# Shaping an antibody against a nitrite reductase subunit

A surface that mixes acidic and basic side chains with exposed tryptophan, leucine and proline poses a chemical problem: a binder must cover the nonpolar groups without stranding the charges beside them. Here that surface belonged to the small subunit of assimilatory nitrite reductase [NAD(P)H] from Planctomycetia.

Target: MGEWRYLCRVDEVPEGRGRTVDAAGARLAVVRDGEIVAVFFDRCPHAGGSLGSGWIEEGELLCPLHRWRFRLRDGRCTTMPGSSANLVESRVEGGEVWGRIGEG

Starting antibody Fv: VH: QVQLPESGPRLVKPSETLSLTCSVSGESISNKYVSWTWIRQHPGKGLEWIGNIYFDGITFYSPSLKTRLTISIDTSKNQFYLRLNSATAADTAVYYCARNGAEKGDNGYIDLGVDVWGQGTTVTVSS VL: DIVMTQSPLSLPVTPGEPASISCRSSQSRRSKYPSRFFDWYLQKPGQSPQLLIYLISKRASGVPDRFSGSGSGTYFTLKISRVEAEDVGVYYCMQGTSTTDTFGQGTKVEIK

A model of the two together, with the target as the first chain:
């Protein structure tokens, strides 16, 4: 559902942290933990914190507003089970991060 | 301006419950961006974080106090509360209520640290 | 969880000279990245604490630019480029994780 869009280069994302990217009318968070790259819609589901302004704590993405943590694999919140961040299908090719984004 | 007066009994007997109220003025306690925080300072000692509460009732507690600690919120009174059960002399301290603020950055709100503090109230736990 | 070790615990200063306070965090060994929730607070004599620095290096509103914060890994520093008499008091570092906040022991800054 949606089209593949270039987001940023891997080396533009600080190790263990995130970066925000605007693409296809959406604001996205690109985060990196070593070889793992994950992409989310930027808005934290709790109160709208910026996930791309967050960092990795114990292998999970920490929202910098209220410190909720989300799994990189599936976006599920470990702080408040039953909640999730909006994970975006992504891939890394040639040092470039791509995300699959619907029409926006 | 935001003000955070603390109130409650200043003397508590050992084994009883220490209870304090923070009355928030100048801002709605339902502000979804901030958290409401209790911090204490023992006589002649440094600061100790107790815990916090968010607009939706979610709390985080200091591990050393967690088994005795309840923080709650009443949005209709614009107040939040501290209850610490089974008080001992080690709970004698100045208690601050505080706001952990938030600032709007380019990409959304972020945690700003504890930017508003009450004046503090001394609670003594003694027979 | 976290132990915050401030150094020095007492810092006599001369107005006009620089001062530096450090803080070392024992942050969880399972976390390979430092928490960026790192603040500095000043408690002036007879007053409630006040926020100086948040997110390691950002100055809070109204804080003079002679105060700066930095940090890397588990080691963090507050610097005052030129101490003024109004800067006396107790300085606290604080680091937060997803679940807890922890203060250092405090550094008492006073005029010698």
């Amino acid at each position: 559902m949606g089209e593949w869009r270039y987001l940023c280069r891997v080396d533009e994302v600080p190790e263990g942290r995130g970066r925000t990217v605007d693409a296809a009318g959406a604001r996205l968070a690109v985060v990196r933990d070593g070889e793992i790259v994950a992409v989310f819609f930027d808005r934290c589901p709790h109160a709208g914190g910026s996930l791309g302004s967050g960092w990795i704590e114990e292998g999970e993405l920490l929202c910098p507003l209220h410190r909720w943590r989300f799994r990189l694999r599936d976006g599920r919140c470990t702080t408040m089970p039953g909640s999730s961040a909006n994970l975006v299908e992504s891939r890394v090719e040639g040092g470039e991060v791509w995300g699959r984004i619907g029409e926006g | 301006q935001v003000q955070l007066p603390e109130s409650g009994p200043r003397l508590v007997k050992p084994s009883e419950t220490l209870s304090l109220t923070c009355s928030v003025s100048g801002e709605s306690i339902s502000n979804k961006y901030v958290s409401w925080t209790w911090i204490r300072q023992h006589p002649g000692k440094g600061l100790e974080w107790i815990g916090n509460i968010y607009f939706d009732g979610i709390t985080f507690y200091s591990p050393s106090l967690k088994t005795r600690l309840t923080i709650s919120i009443d949005t209709s009174k614009n107040q939040f509360y501290l209850r610490l059960n089974s008080a001992t002399a080690a709970d004698t301290a100045v208690y601050y209520c505080a706001r952990n603020g938030a600032e709007k950055g380019d990409n959304g709100y972020i945690d700003l640290g504890v930017d508003v503090w009450g004046q503090g109230t001394t609670v003594t736990v003694s027979s | 969880d976290i132990v915050m070790t401030q150094s020095p615990l007492s810092l006599p200063v001369t107005p006009g000279e620089p001062a530096s306070i450090s803080c070392r965090s024992s942050q969880s060994r399972r976390s390979k990245y430092p928490s960026r929730f790192f603040d500095w607070y000043l408690q002036k004599p007879g007053q409630s604490p006040q926020l100086l620095i948040y997110l390691i290096s950002k100055r809070a509103s109204g804080v003079p630019d002679r105060f700066s914060g930095s940090g890397s890994g588990t080691y963090f520093t507050l610097k005052i480029s030129r101490v003024e008499a109004e800067d006396v008091g107790v300085y606290y570092c604080m680091q937060g994780t997803s679940t807890t906040d922890t203060f250092g022991q405090g550094t008492k800054v006073e005029i010698k």

All structures and binding effects were computed, not measured. H: and L: mark the antibody's heavy and light chains, each numbered sequentially; unprefixed residues belong to the target.

## H:F60M and L:S98T

H:Phe60 in CDR-H2 rested on Thr79, while L:Ser98 in CDR-L3 hydrogen-bonded to Glu57 and touched Arg69. With both replaced, the predicted hold was far looser. The methionine only grazed the target, and the threonine met Arg69 and Thr79 but lost Glu57. Losing either the flat ring or the hydrogen bonds may have mattered.

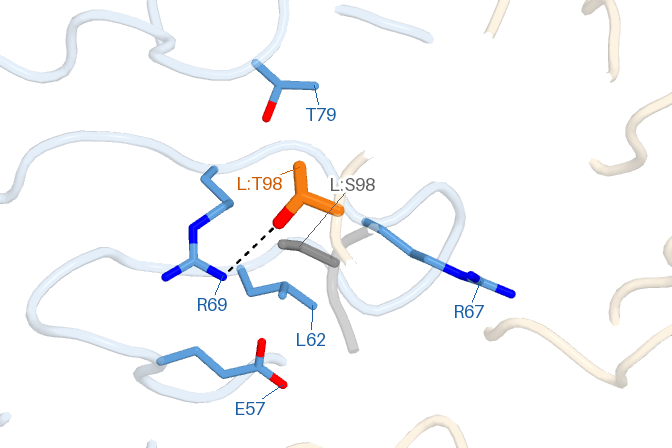
L:S98T near Glu57, Arg69 and Thr79, with the old side chain gray, the new orange and target residues blue. In every panel, a dashed line is a polar contact in that particular model; the description keeps to bonds found in a majority of the models.

## H:K32L and L:Y33N

H:Lys32 in CDR-H1 contacted Ala47 and His66, near Arg43. L:Tyr33 in CDR-L1 hydrogen-bonded to Glu15, Asp33 and Gly34. The model indicated impaired binding. The leucine kept only Ala47, the asparagine scarcely reached the target, and the neighboring L:Lys32 lost its salt bridge to Asp33. Which losses mattered, if any, was unresolved.

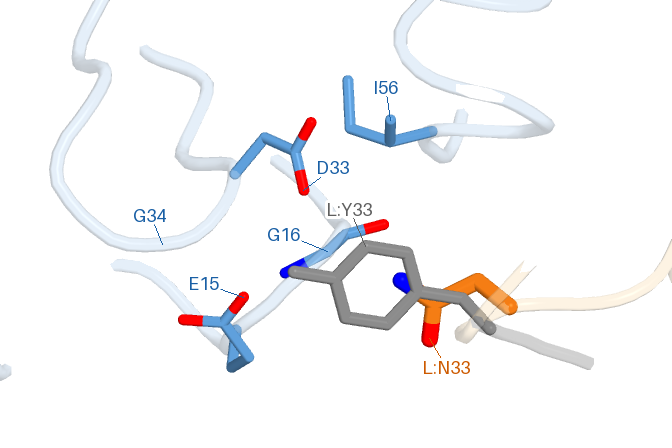
L:Y33N near Glu15, Asp33 and Gly34.

## H:N107Y and L:G96L

H:Asn107 in CDR-H3 hydrogen-bonded to Thr20 and Arg27, and L:Gly96 in CDR-L3 brushed Arg67. This variant looked like a better binder in the model and became the working design. The tyrosine lay against Thr20 and Arg27, the leucine against Arg67. Either may have helped, since arginine offers a flat face and a hydrocarbon stem for packing.

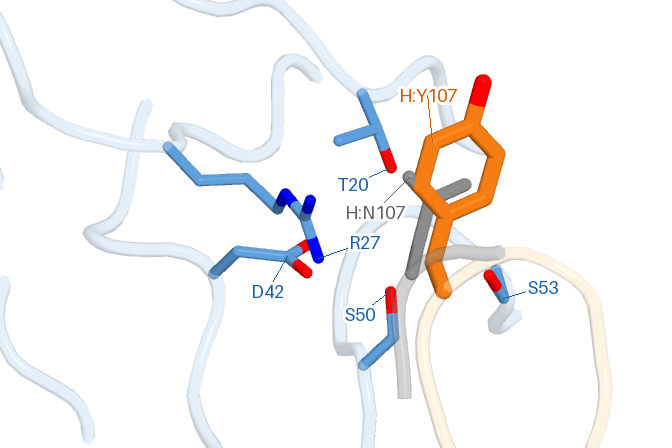
H:N107Y near Thr20 and Arg27.

## H:Y33R and L:L96K

H:Tyr33 in CDR-H1 made a backbone hydrogen bond to His66, and L:Leu96 covered Arg67. The substitutions loosened the predicted hold. Both contacts survived and L:Asp101 gained a salt bridge to Arg67, but the lysine brought positive charge beside that arginine, suggesting repulsion.

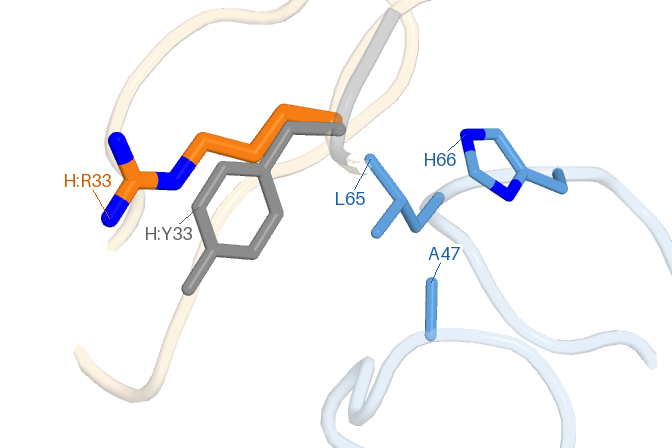
H:Y33R near Ala47, Leu65 and His66.

## L:I56L

L:Ile56 in CDR-L2 had no consistent contact with the target. The model reported improved binding, and the substitution was carried forward. Leucine made no lasting contact either, so the contacts did not explain the gain.

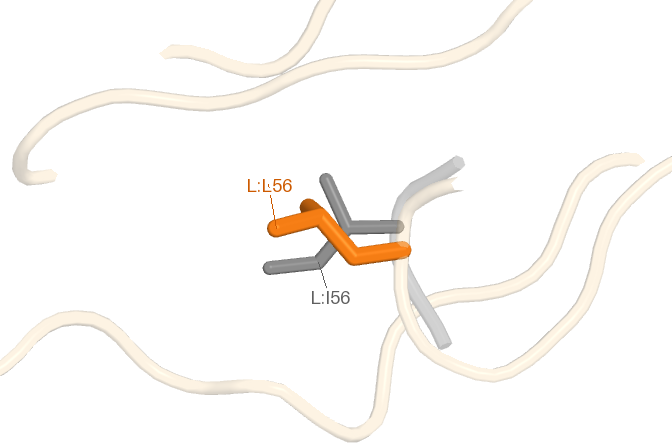
L:I56L, with no target residue close enough to draw.

## H:D56E, H:D111G and L:R36V

H:Asp56 in CDR-H2 hydrogen-bonded to His46, H:Asp111 in CDR-H3 paired with Arg67 and the Pro64 backbone, and L:Arg36 in CDR-L1 leaned on Trp55. The variant was predicted to be a better binder and became the working design.

Glutamate kept His46, valine kept Trp55, and glycine kept the backbone bond while surrendering the salt bridge. H:Phe60 also reached Trp68. Valine may have suited the indole without adding charge, but no substitution could be credited individually.

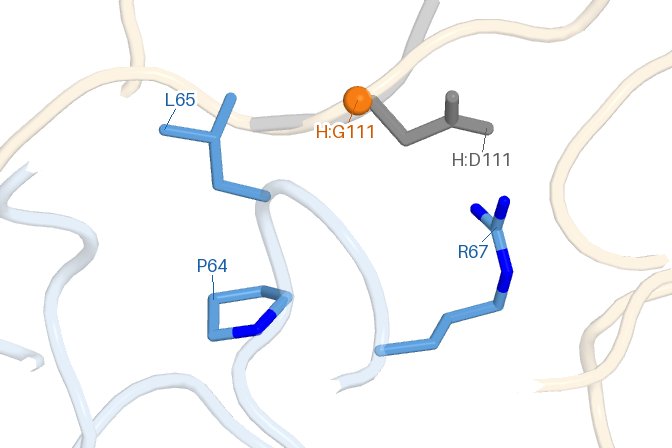
H:D111G near Pro64, Leu65 and Arg67.

## H:Y54N, H:Y107F and H:Y109I

H:Tyr54 in CDR-H2 lay against His46 and His66, H:Tyr107 covered Thr20 and Arg27, and H:Tyr109 skimmed Gly49 and Leu65. The computed hold was far looser, and the antibody could not be placed reliably. Removing the ring beside the two histidines was one plausible cause.

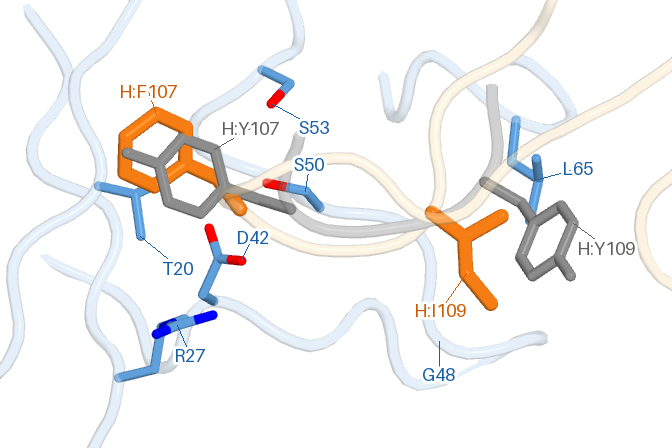
H:Y107F and H:Y109I near Thr20, Arg27 and Leu65.

## L:S35I, L:L55A and L:S98Y

L:Ser35 in CDR-L1 hydrogen-bonded to Glu57, L:Leu55 in CDR-L2 touched Trp55, and L:Ser98 now sat against Arg67 and Arg69, bonding to Thr79. Modelled binding was severely impaired. No dependable complex emerged, leaving lost hydrogen bonds, reduced packing and crowding by tyrosine as conjectures.

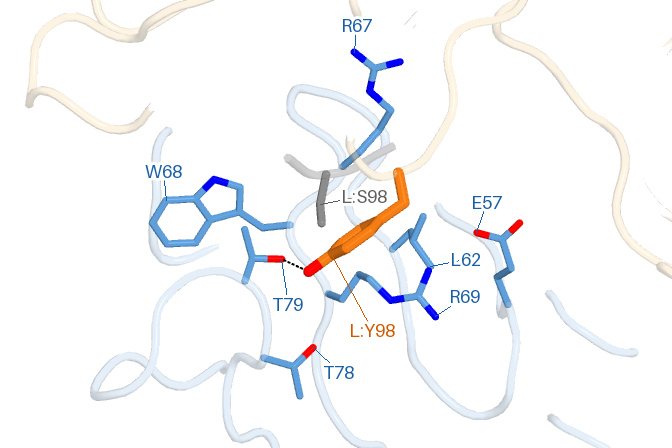
L:S98Y near Arg67, Arg69 and Thr79.

## H:Y107S, L:L55F and L:T99L

H:Tyr107 covered Thr20 and Arg27, L:Leu55 met Trp55, and L:Thr99 in CDR-L3 grazed Thr79. In the model, the variant looked like a worse binder than the working design. Phenylalanine retained Trp55 and leucine settled against Thr79, but serine made only glancing contact, pointing to the missing ring as a likely cost.

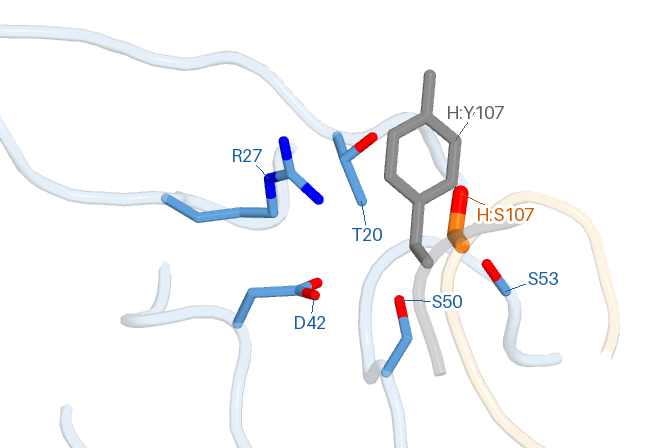
H:Y107S near Thr20, Arg27, Ser50 and Ser53.

## L:Y33K

Besides its hydrogen bonds to Glu15, Asp33 and Gly34, L:Tyr33 touched Gly16 and Ile56. With lysine, the predicted hold was neither tighter nor looser, and tyrosine stayed. That network largely vanished, along with the L:Lys32 salt bridge, while L:Arg29 and the L:Val36 backbone engaged Glu57, perhaps compensating.

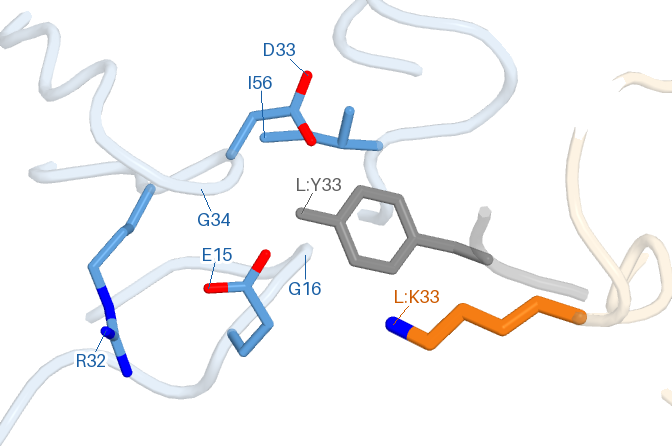
L:Y33K near Glu15, Gly16 and Asp33.

## L:F37R and L:D101S

L:Phe37 in CDR-L1 nestled among Trp55, Leu62 and Arg67, while L:Asp101 in CDR-L3 now scarcely met Arg67. The calculation gave impaired binding. The new arginine kept Trp55 and formed a salt bridge with Glu57, but left Leu62 and approached the positive Arg69. An ion pair probably repaid too little of the lost packing.

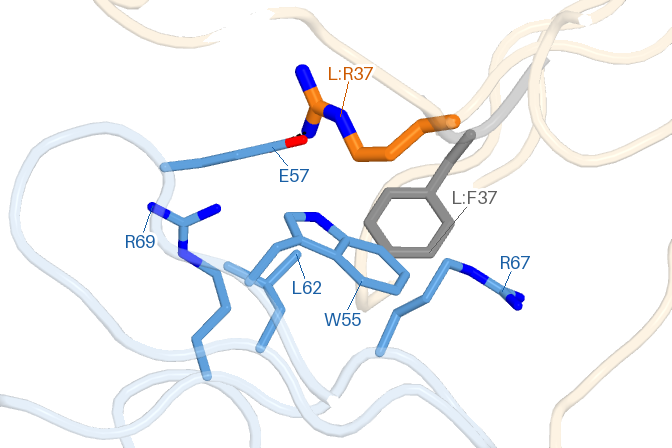
L:F37R near Trp55, Glu57, Leu62 and Arg69.

## H:A102L and L:K32H

H:Ala102 in CDR-H3 lightly touched Leu65, and L:Lys32 formed a salt bridge with Asp33. The variant was predicted to be a much worse binder, with no trustworthy placement. Leucine may have crowded its loop, while histidine, mostly neutral, would poorly replace a charge; the effects could not be separated.

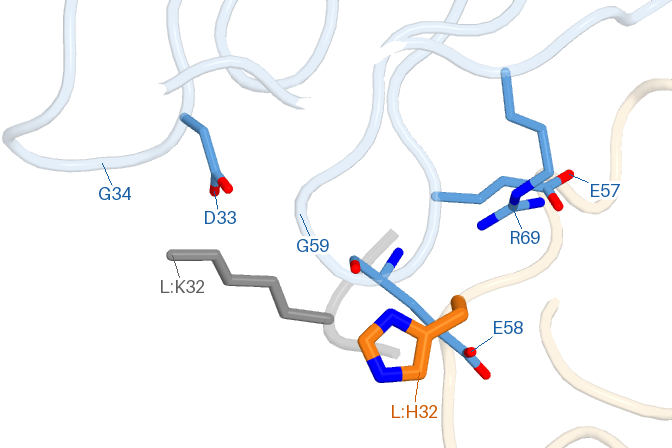
L:K32H near Asp33 and Glu58, with the variant laid onto the earlier design's pose.

## H:Y107W

H:Tyr107 lay across Thr20 and Arg27. Exchanging it for tryptophan left the computed hold about the same, so tyrosine remained. The indole covered the same residues, suggesting that extra ring area added little.

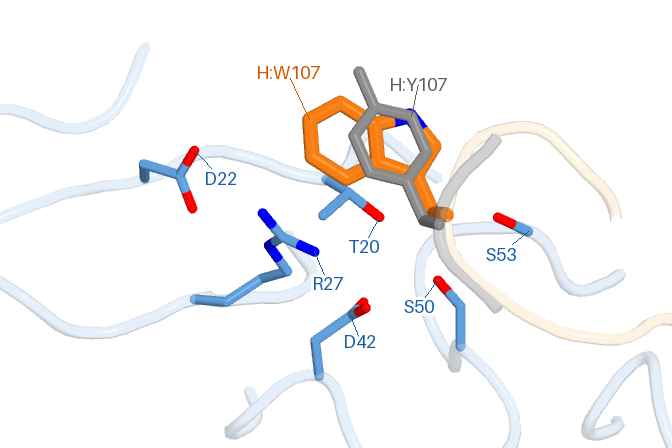
H:Y107W near Thr20 and Arg27.

## H:Y54S, H:G111D and L:L96F

H:Tyr54 contacted His46 and His66, H:Gly111 bonded to the Pro64 backbone, and L:Leu96 rested on Arg67. The model returned greatly impaired binding and no reliable arrangement. This again cast suspicion on removing H:Tyr54, although the restored aspartate or bulkier phenylalanine could also have been responsible.

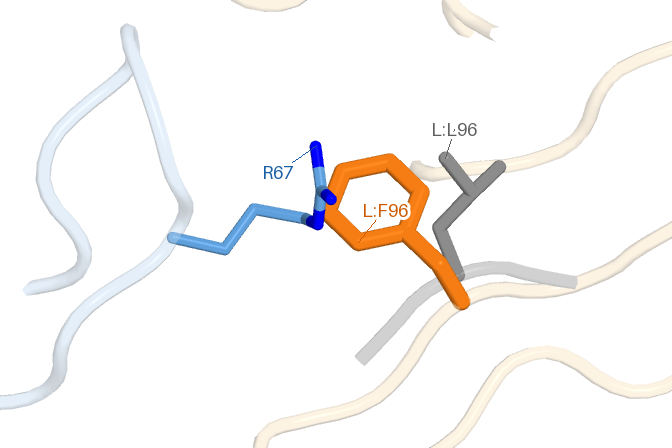
L:L96F near Arg67, with the variant laid onto the earlier design's pose.

## H:V34T, H:Y107D and L:V36R

H:Val34 in CDR-H1 brushed His66, H:Tyr107 covered Thr20 and Arg27, and L:Val36 touched Trp55. The modelled variant looked like a worse binder. Threonine and arginine preserved their predecessors' contacts, but aspartate hardly engaged the target, and L:Ser31 lost a hydrogen bond to Glu58. Lost aromatic packing again offered an explanation.

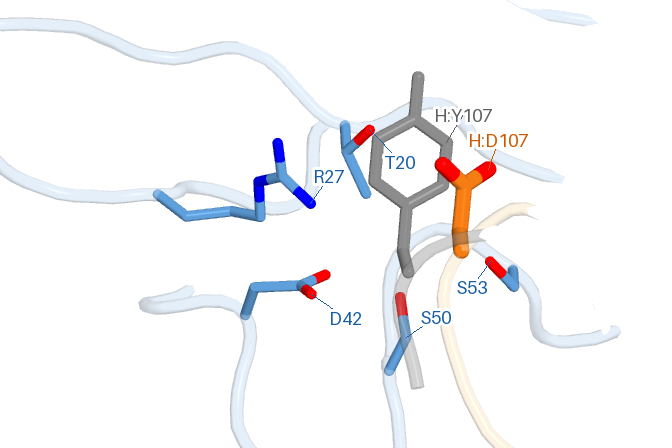
H:Y107D near Thr20, Arg27, Ser50 and Ser53.

## H:Y109A

H:Tyr109 in CDR-H3 only skimmed Gly49 and Leu65. Truncation neither tightened nor loosened the predicted hold and was not kept. Alanine sat against Leu65, so this ring appeared dispensable.

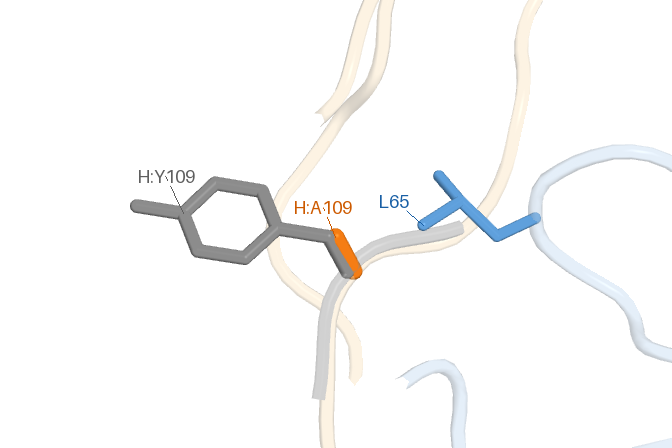
H:Y109A near Leu65.

## H:Y107D, H:G111Y and L:Y33R

H:Tyr107 met Thr20 and Arg27, H:Gly111 bonded to Pro64, and L:Tyr33 occupied the patch around Glu15 and Asp33. Computed binding was severely impaired, and the antibody shifted on the target. Aspartate formed a salt bridge with Arg27 and arginine moved to Trp55, but H:Tyr111 lost the backbone bond. A bulky ring may not have fitted where glycine had approached so closely.

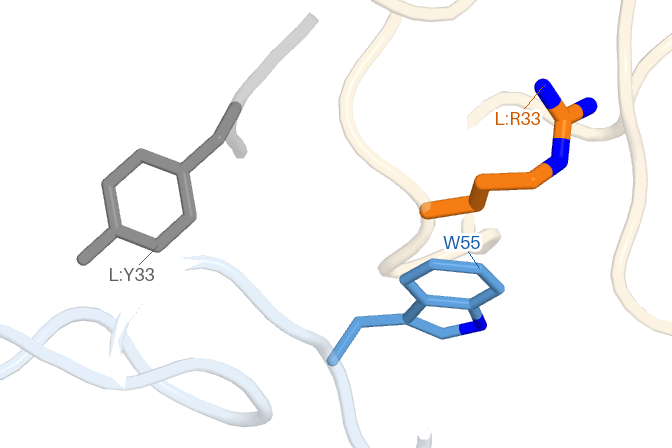
L:Y33R near Trp55, with the old binder laid onto the new pose.

## The resulting design

The best design carried H:D56E, H:N107Y, H:D111G, L:R36V, L:I56L and L:G96L. It was predicted to bind far better than the starting antibody, with a confidently modelled interface.

Final sequence: VH: QVQLPESGPRLVKPSETLSLTCSVSGESISNKYVSWTWIRQHPGKGLEWIGNIYFEGITFYSPSLKTRLTISIDTSKNQFYLRLNSATAADTAVYYCARNGAEKGDYGYIGLGVDVWGQGTTVTVSS VL: DIVMTQSPLSLPVTPGEPASISCRSSQSRRSKYPSVFFDWYLQKPGQSPQLLIYLLSKRASGVPDRFSGSGSGTYFTLKISRVEAEDVGVYYCMQLTSTTDTFGQGTKVEIK

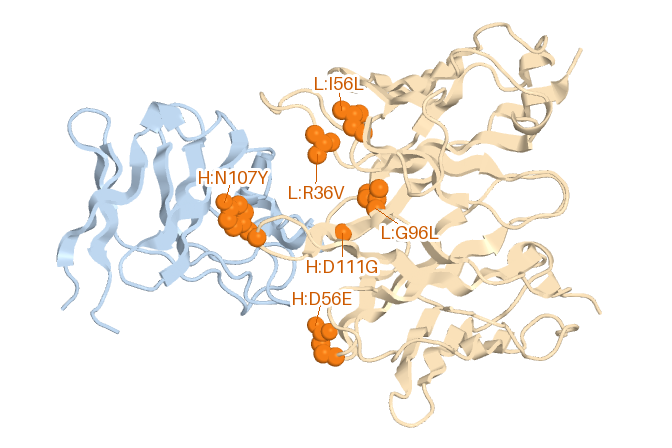
The final complex, with the target pale blue, the binder pale orange and side chains that differ from the start as orange spheres.

## What the target wanted

The predictions favored uncharged packing against the target's arginines: tyrosine or tryptophan at H:107 over Thr20 and Arg27, and leucine at L:96 against Arg67. They also favored keeping the rings of H:Tyr54 beside His46 and His66, H:Phe60 on Trp68, Thr79 and Met80, and L:Phe37 on Trp55 and Leu62. Aliphatic L:Val36 and L:Leu55 added cover for Trp55.

The preferred polar contacts joined H:Gly111 to the Pro64 backbone, H:Glu56 to His46, and the small L:Ser35 and L:Ser98 to Glu57 and Thr79. Because most substitutions came in groups, these preferences remained inferences. Only L:I56L improved predicted binding alone, while L:Tyr33 and H:Tyr109 each tolerated a replacement.

The predictions argued against positive charge at L:96 or L:37, small polar residues at H:54 or H:107, and added bulk at H:102, H:111 or L:98. New salt bridges did not by themselves signal a better design.